# Side-chain preferences of a minibinder against an *Acinetobacter baumannii* SLT domain protein

The target is a transglycosylase SLT domain-containing protein from *Acinetobacter baumannii*. Its binding site is largely helical, combining nonpolar side chains and small residues with several polar and acidic groups.

Target sequence: GIAKANNFAQIESLYGLPAGTLAALILQESGADAGARSPTGAIGLFQTTSVFRKQYGLNAKSSTEEIATAAAKDLSKHLADFGAMDKALMAYNAGAGGLRTYLKGGLSDSKRK

Starting sequence of the 93-residue minibinder: MTKKERVDMMTSQAGLMVLTQVVGAFGQDEEVMKKVRKFAKANHKFKKNPDKYPAEQAAKLDELLAAVAKRDPAAAKRMRDMYNSMVQEAKNQ

One part of the site runs from target P18 to G31, and another includes target M85, D86, L89, M90 and Y102. The binder lays helix 1 across both, while helix 2 meets target L27, Q28 and E29. Each trial mutates the parent sequence, meaning the best design so far, and is compared with it. All structures and changes in binding come from a computational model's assessment of predicted interfaces, not from measurement.

## 1. R6V/L16I

With R6V/L16I, predicted binding is weaker. In the parent sequence, binder R6 rests against target Y102 and G105 and hydrogen-bonds to the G105 backbone, while binder L16 sits among target A24, L25, Q28 and L89. The variant cannot be placed reliably. Both new residues are β-branched, which may suit helix 1 poorly, but their effects cannot be separated.

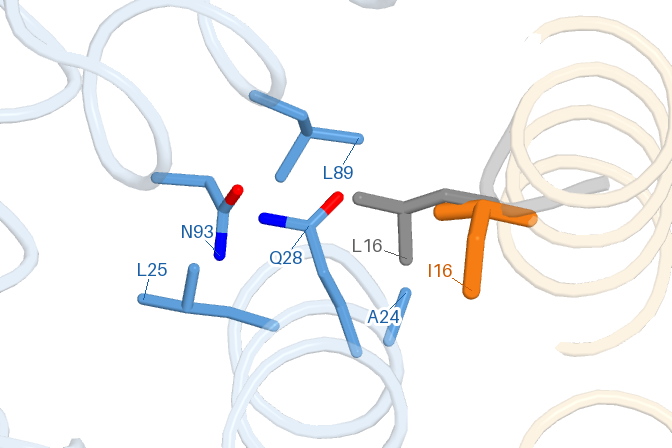
L16I near target A24, L25, Q28 and L89, with the old side chain in gray, the new one in orange and target residues in blue. Each close-up shows one of several predicted models, with close polar atoms joined by dashes; a bond that most other predictions lack is treated as absent in the text.

## 2. V23H

The V23H variant is predicted to bind far more weakly. Binder V23, on helix 1, lies against target G20, where the lack of a side chain leaves the backbone exposed. With histidine, the model finds no dependable binding arrangement. A polar ring may be a poor match for this close, largely nonpolar contact.

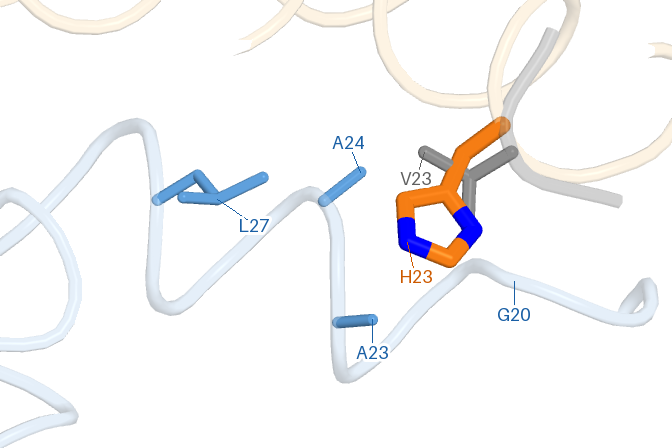
V23H beside target G20, A23, A24 and L27.

## 3. G24L

G24L makes predicted binding much weaker. Binder G24, also on helix 1, only grazes target A19 and G20, and the leucine variant has no trustworthy docked structure. A glycine with little contact can still matter: it probably lets the helix approach the target loop more closely than leucine allows.

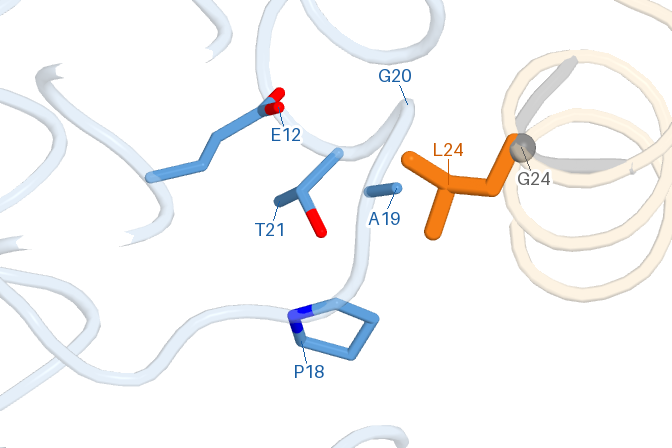
G24L laid onto the earlier design's pose, near target P18, A19, G20 and T21.

## 4. L16M/Q93V

Predicted binding is essentially unchanged by L16M/Q93V. Methionine at binder position 16 keeps leucine's contacts with target A24, L25, Q28 and L89, as might be expected of a flexible hydrophobic chain of similar size. At the binder's C terminus, Q93 brushes target Y102 and G105, whereas valine makes no lasting contact. The parent sequence is retained.

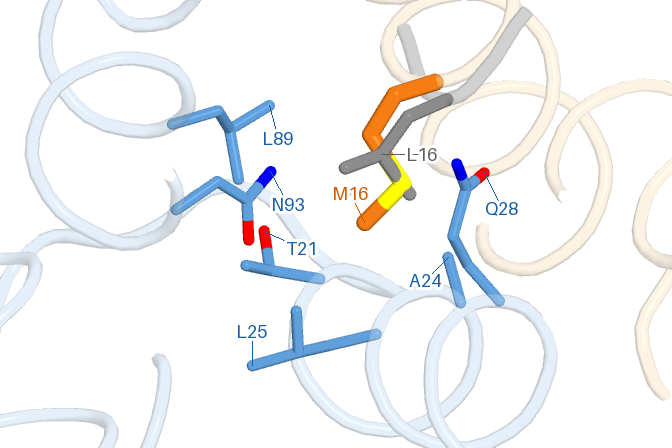
L16M among target A24, L25, Q28 and L89.

## 5. G24V

For G24V, predicted binding is far weaker. As with leucine, replacing the binder glycine next to target A19 and G20 leaves the complex without a reliable structure. That the smaller valine also fares badly supports the inference that there is little room here.

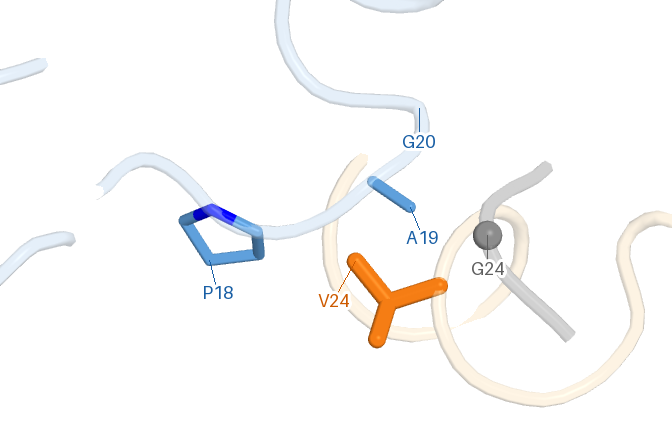
G24V next to target P18, A19 and G20.

## 6. Q13L/V23I

Q13L/V23I is predicted to bind much more tightly and becomes the parent sequence. On helix 1, binder Q13 touches target M90, whereas leucine also reaches D86 and L89. Isoleucine at binder position 23 keeps the contact with target G20 and extends it to A23 and A24. Binder M86, on helix 4, loses its contact with target D86. Both mutations plausibly bury more nonpolar surface, although neither can be credited alone.

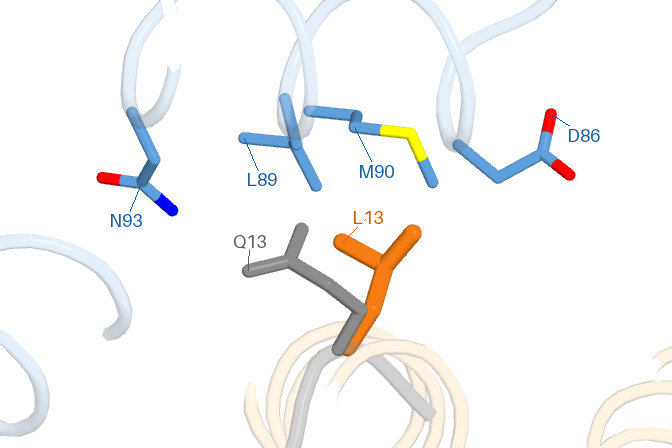
Q13L beside target D86, L89, M90 and N93.

## 7. A40L/A90G

With A40L/A90G, the binder is predicted to bind far more weakly. Binder A40 on helix 2 sits against target L27, and binder A90 on helix 4 lightly touches target Y102. No convincing complex emerges for the variant. Leucine could crowd target L27, or glycine could destabilize helix 4; this trial cannot distinguish the two.

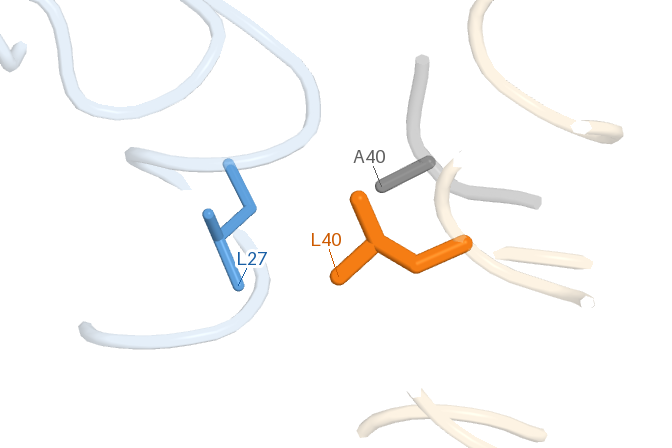
A40L facing target L27.

## 8. H44R

Predicted binding is stronger with H44R, which is carried into the parent sequence. Binder H44, on helix 2, lies against target Q28 and hydrogen-bonds to its backbone. Arginine preserves both interactions and also reaches target S30. Its length and hydrogen-bond donors seem well suited to this polar edge of the site.

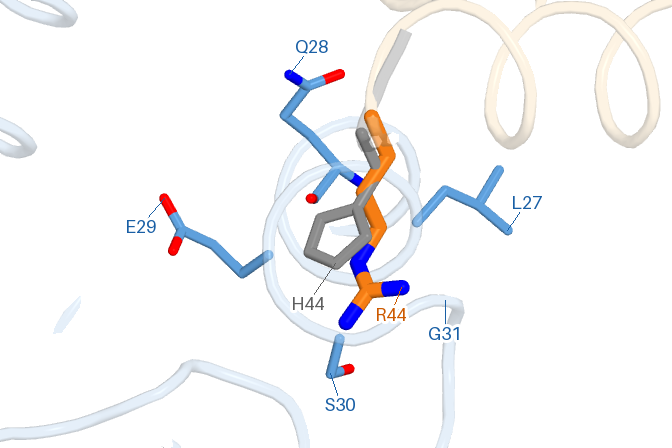
H44R alongside target Q28, E29, S30 and G31.

## 9. R6W

R6W leaves predicted binding about where it was, and arginine stays. In the current complex, binder R6 contacts target Y102 and G105, hydrogen-bonds to the Y102 backbone and forms a salt bridge with target D109. Tryptophan gives up the polar interactions and lies against target M90 and Y102. The new packing may offset the loss, or those exposed polar bonds may contribute little.

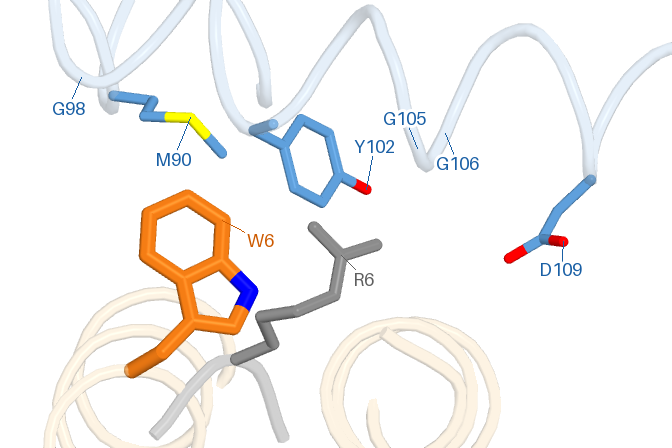
R6W near target M90, Y102, G105 and D109.

## 10. R44E

The R44E variant is predicted to bind more weakly. Glutamate only skims target Q28, losing the backbone hydrogen bond and the S30 contact made by arginine, although binder T20 gains a contact with target G20. Unlike histidine and arginine, a carboxylate cannot donate a hydrogen bond, and it may also be repelled by nearby target E29.

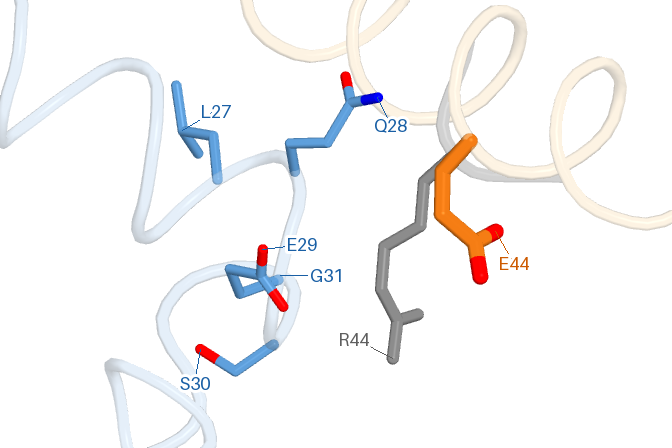
R44E alongside target Q28, E29 and S30.

## 11. L16P

After L16P, predicted binding is weaker. Of the contacts that binder L16 makes with target A24, L25, Q28 and L89, proline retains only Q28. Elsewhere, binder R44 shifts from target S30 to G31, binder T20 meets target G20, and binder K47 hydrogen-bonds to target N93. The likely costs are lost hydrophobic packing and a distorted helix 1, since proline lacks the backbone NH needed for helical hydrogen bonding.

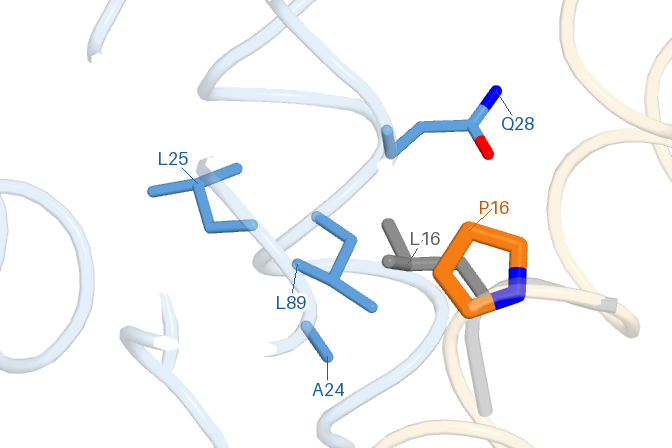
L16P among target A24, L25, Q28 and L89.

## 12. M1I/M10W

M1I/M10W has no appreciable effect on predicted binding and is not kept. Binder M1, at the N terminus, and M10, on helix 1, both touch target Y102. Isoleucine adds target T101, while tryptophan spreads over target D86, M90, L99, Y102 and L103 and hydrogen-bonds to the Y102 backbone. Binder Q93 also meets target K104. Why this broader interface brings no gain is not evident from the contacts.

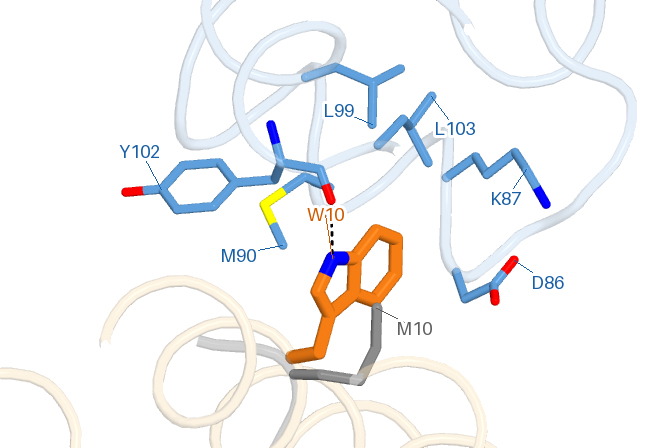
M10W beside target D86, M90, L99, Y102 and L103.

## 13. M17Y

Predicted binding becomes weaker with M17Y. At this helix 1 position, methionine and tyrosine both lie against target M85 and L89, and the variant gains a hydrogen bond from binder K47 to target N93. The contacts therefore do not explain the decline. Possibly the rigid ring and its hydroxyl fit this nonpolar patch less comfortably than a flexible methionine.

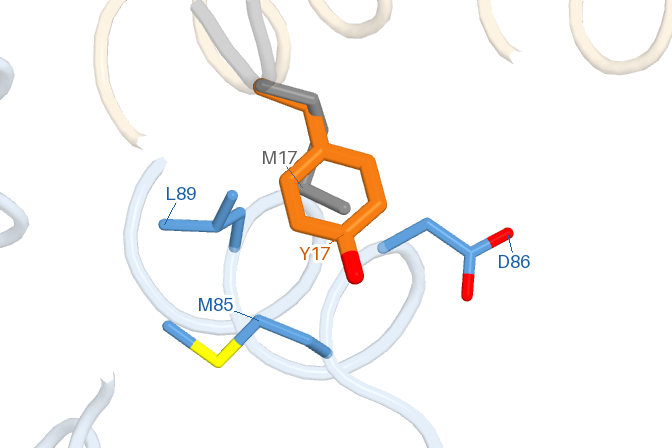
M17Y facing target M85, D86 and L89.

## 14. L13M

The L13M variant is predicted to bind about as tightly as the parent sequence, which keeps leucine. In this comparison, either residue at binder position 13 rests on target L89 and M90. The patch appears to accept a medium-sized hydrophobic side chain whether or not it is branched.

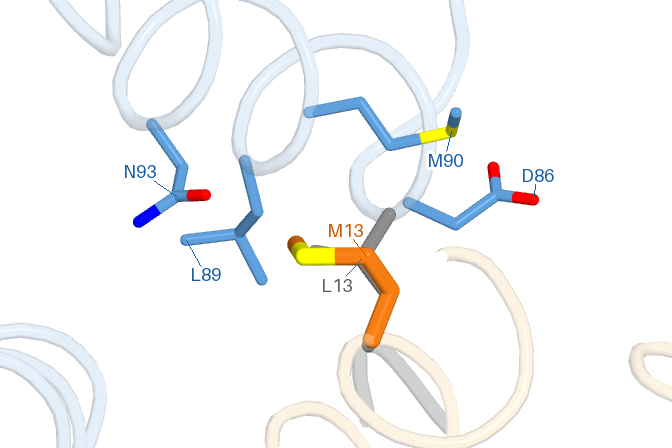
L13M beside target D86, L89, M90 and N93.

## 15. Q93M

With Q93M, predicted binding holds steady, and the mutation is not adopted. Binder Q93 makes only glancing contact with target G106 and D109, whereas methionine settles against target Y102, L103 and G106. A chain end is often mobile, which may explain why neither added packing here nor its absence with valine in trial 4 makes a clear difference.

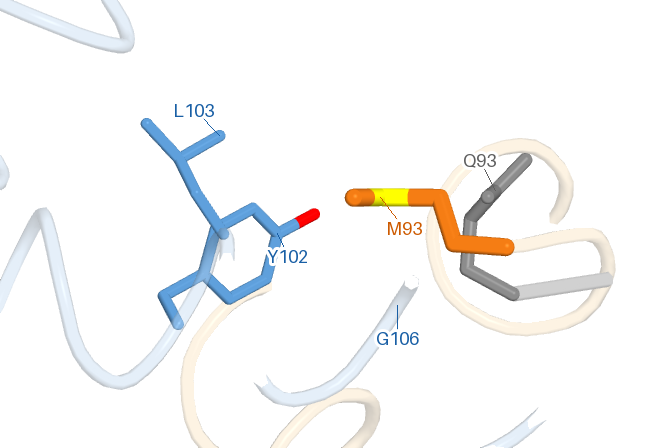
Q93M near target Y102, L103 and G106.

## 16. T20I

T20I is predicted to bind more tightly and enters the parent sequence. Binder T20, on helix 1, touches target T21; isoleucine keeps that contact and reaches target A24 and L89 as well. Exchanging a hydroxyl for a larger hydrocarbon group probably fills nonpolar space between the two parts of the site while preserving the β-branched shape.

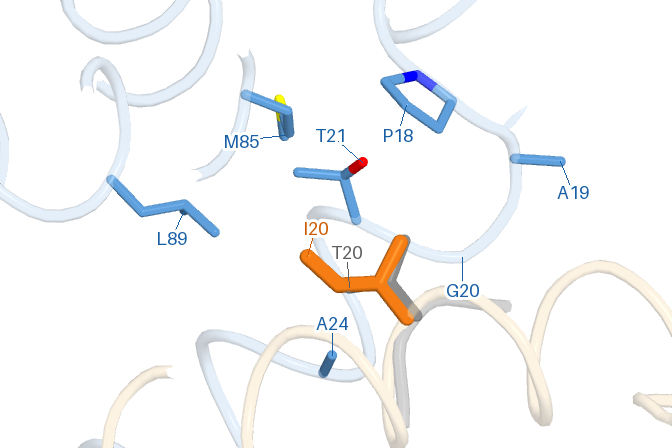
T20I among target T21, A24, M85 and L89.

## 17. R6A/I20V

R6A/I20V produces little change in predicted binding, so the parent sequence stands. Binder R6 now touches only target Y102, and alanine does the same. Valine at binder position 20 keeps target T21 and A24 but falls short of L89. Unless the mutations offset each other, the arginine is dispensable, and nonpolar character at position 20 matters more than reaching target L89.

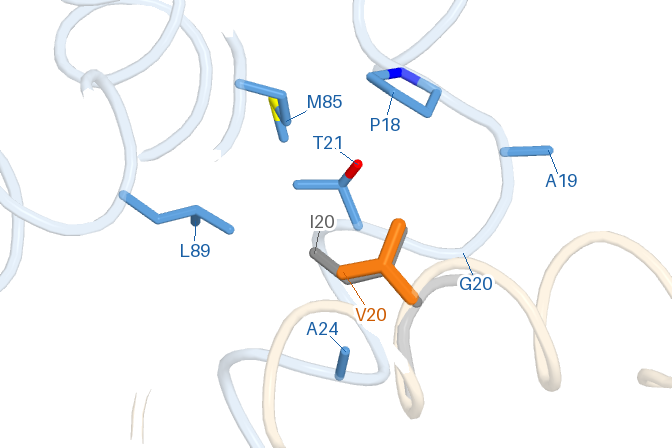
I20V among target T21, A24, M85 and L89.

## 18. I23K

For I23K, predicted binding is weaker. Lysine at binder position 23 still meets target G20 and A23 but loses isoleucine's contact with A24, while binder Q93 gains a contact with target Y102. Together with the histidine result, this suggests that the small target residues here favor a compact aliphatic partner over a polar or charged one.

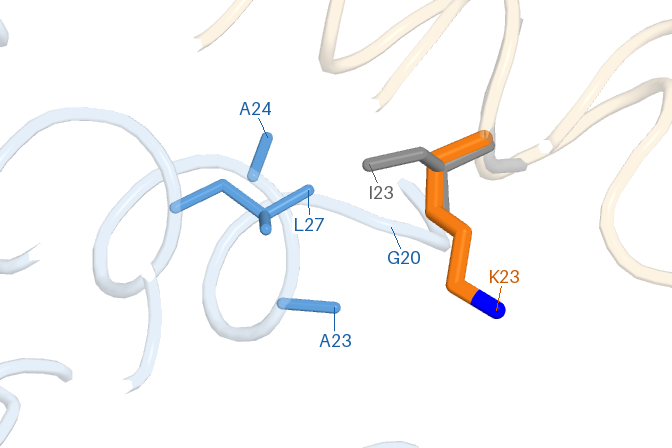
I23K beside target G20, A23, A24 and L27.

## 19. S12T

Predicted binding stays much the same with S12T, and serine is retained. Both residues at this helix 1 position make only marginal contact with target Q28. The added methyl group appears to find nothing further to rest against.

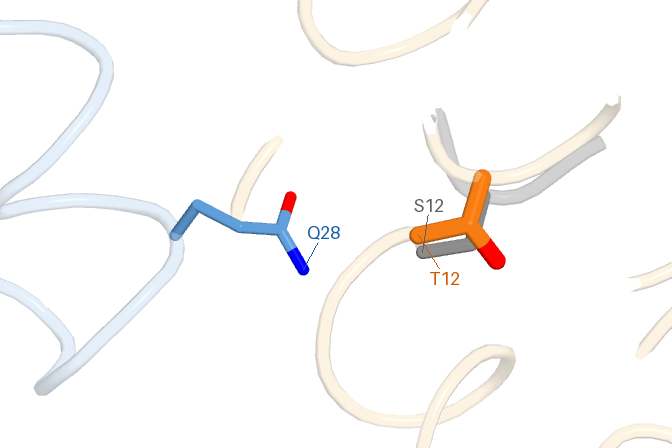
S12T near target Q28.

## The resulting design and what the target favors

The best design carries Q13L/T20I/V23I/H44R. It is predicted to bind far more tightly than the starting sequence, and its interface is modelled with confidence.

Final sequence: MTKKERVDMMTSLAGLMVLIQVIGAFGQDEEVMKKVRKFAKANRKFKKNPDKYPAEQAAKLDELLAAVAKRDPAAAKRMRDMYNSMVQEAKNQ

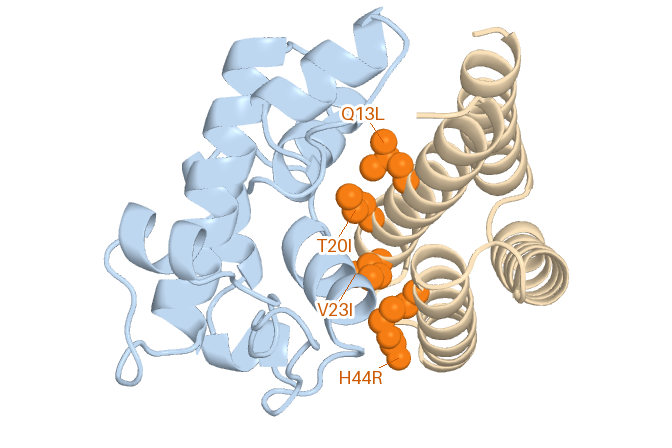
The whole final complex, with the target in pale blue, the binder in pale orange and side chains that differ from the start as orange spheres.

The predictions favor a hydrophobic face along binder helix 1. Leucine or methionine suits position 13, against target L89 and M90, and position 16, against target A24, Q28 and L89. Methionine is preferred to tyrosine at binder position 17, over target M85 and L89. Isoleucine, or probably valine, suits binder position 20 beside target T21 and A24. Isoleucine also fits binder position 23 against target G20, A23 and A24, although its gain appears only together with Q13L.

On binder helix 2, the predictions favor a hydrogen-bond donor at position 44, with arginine the best of those tried against target Q28 and S30. Binder N43 hydrogen-bonds to target Q28 and binder A40 rests on target L27, but neither is tested alone. Around target Y102, several changes at binder positions 1, 6, 10 and 93 are tolerated without improving predicted binding.

The substitutions to avoid, according to the predictions, are leucine or valine in place of binder G24, histidine or lysine at position 23, proline at 16, tyrosine at 17 and glutamate at 44, along with the pairs R6V/L16I and A40L/A90G. Overall, the target appears to favor moderately sized nonpolar side chains at the center of the site, glycine next to its A19 and G20, and a long hydrogen-bond donor at its Q28.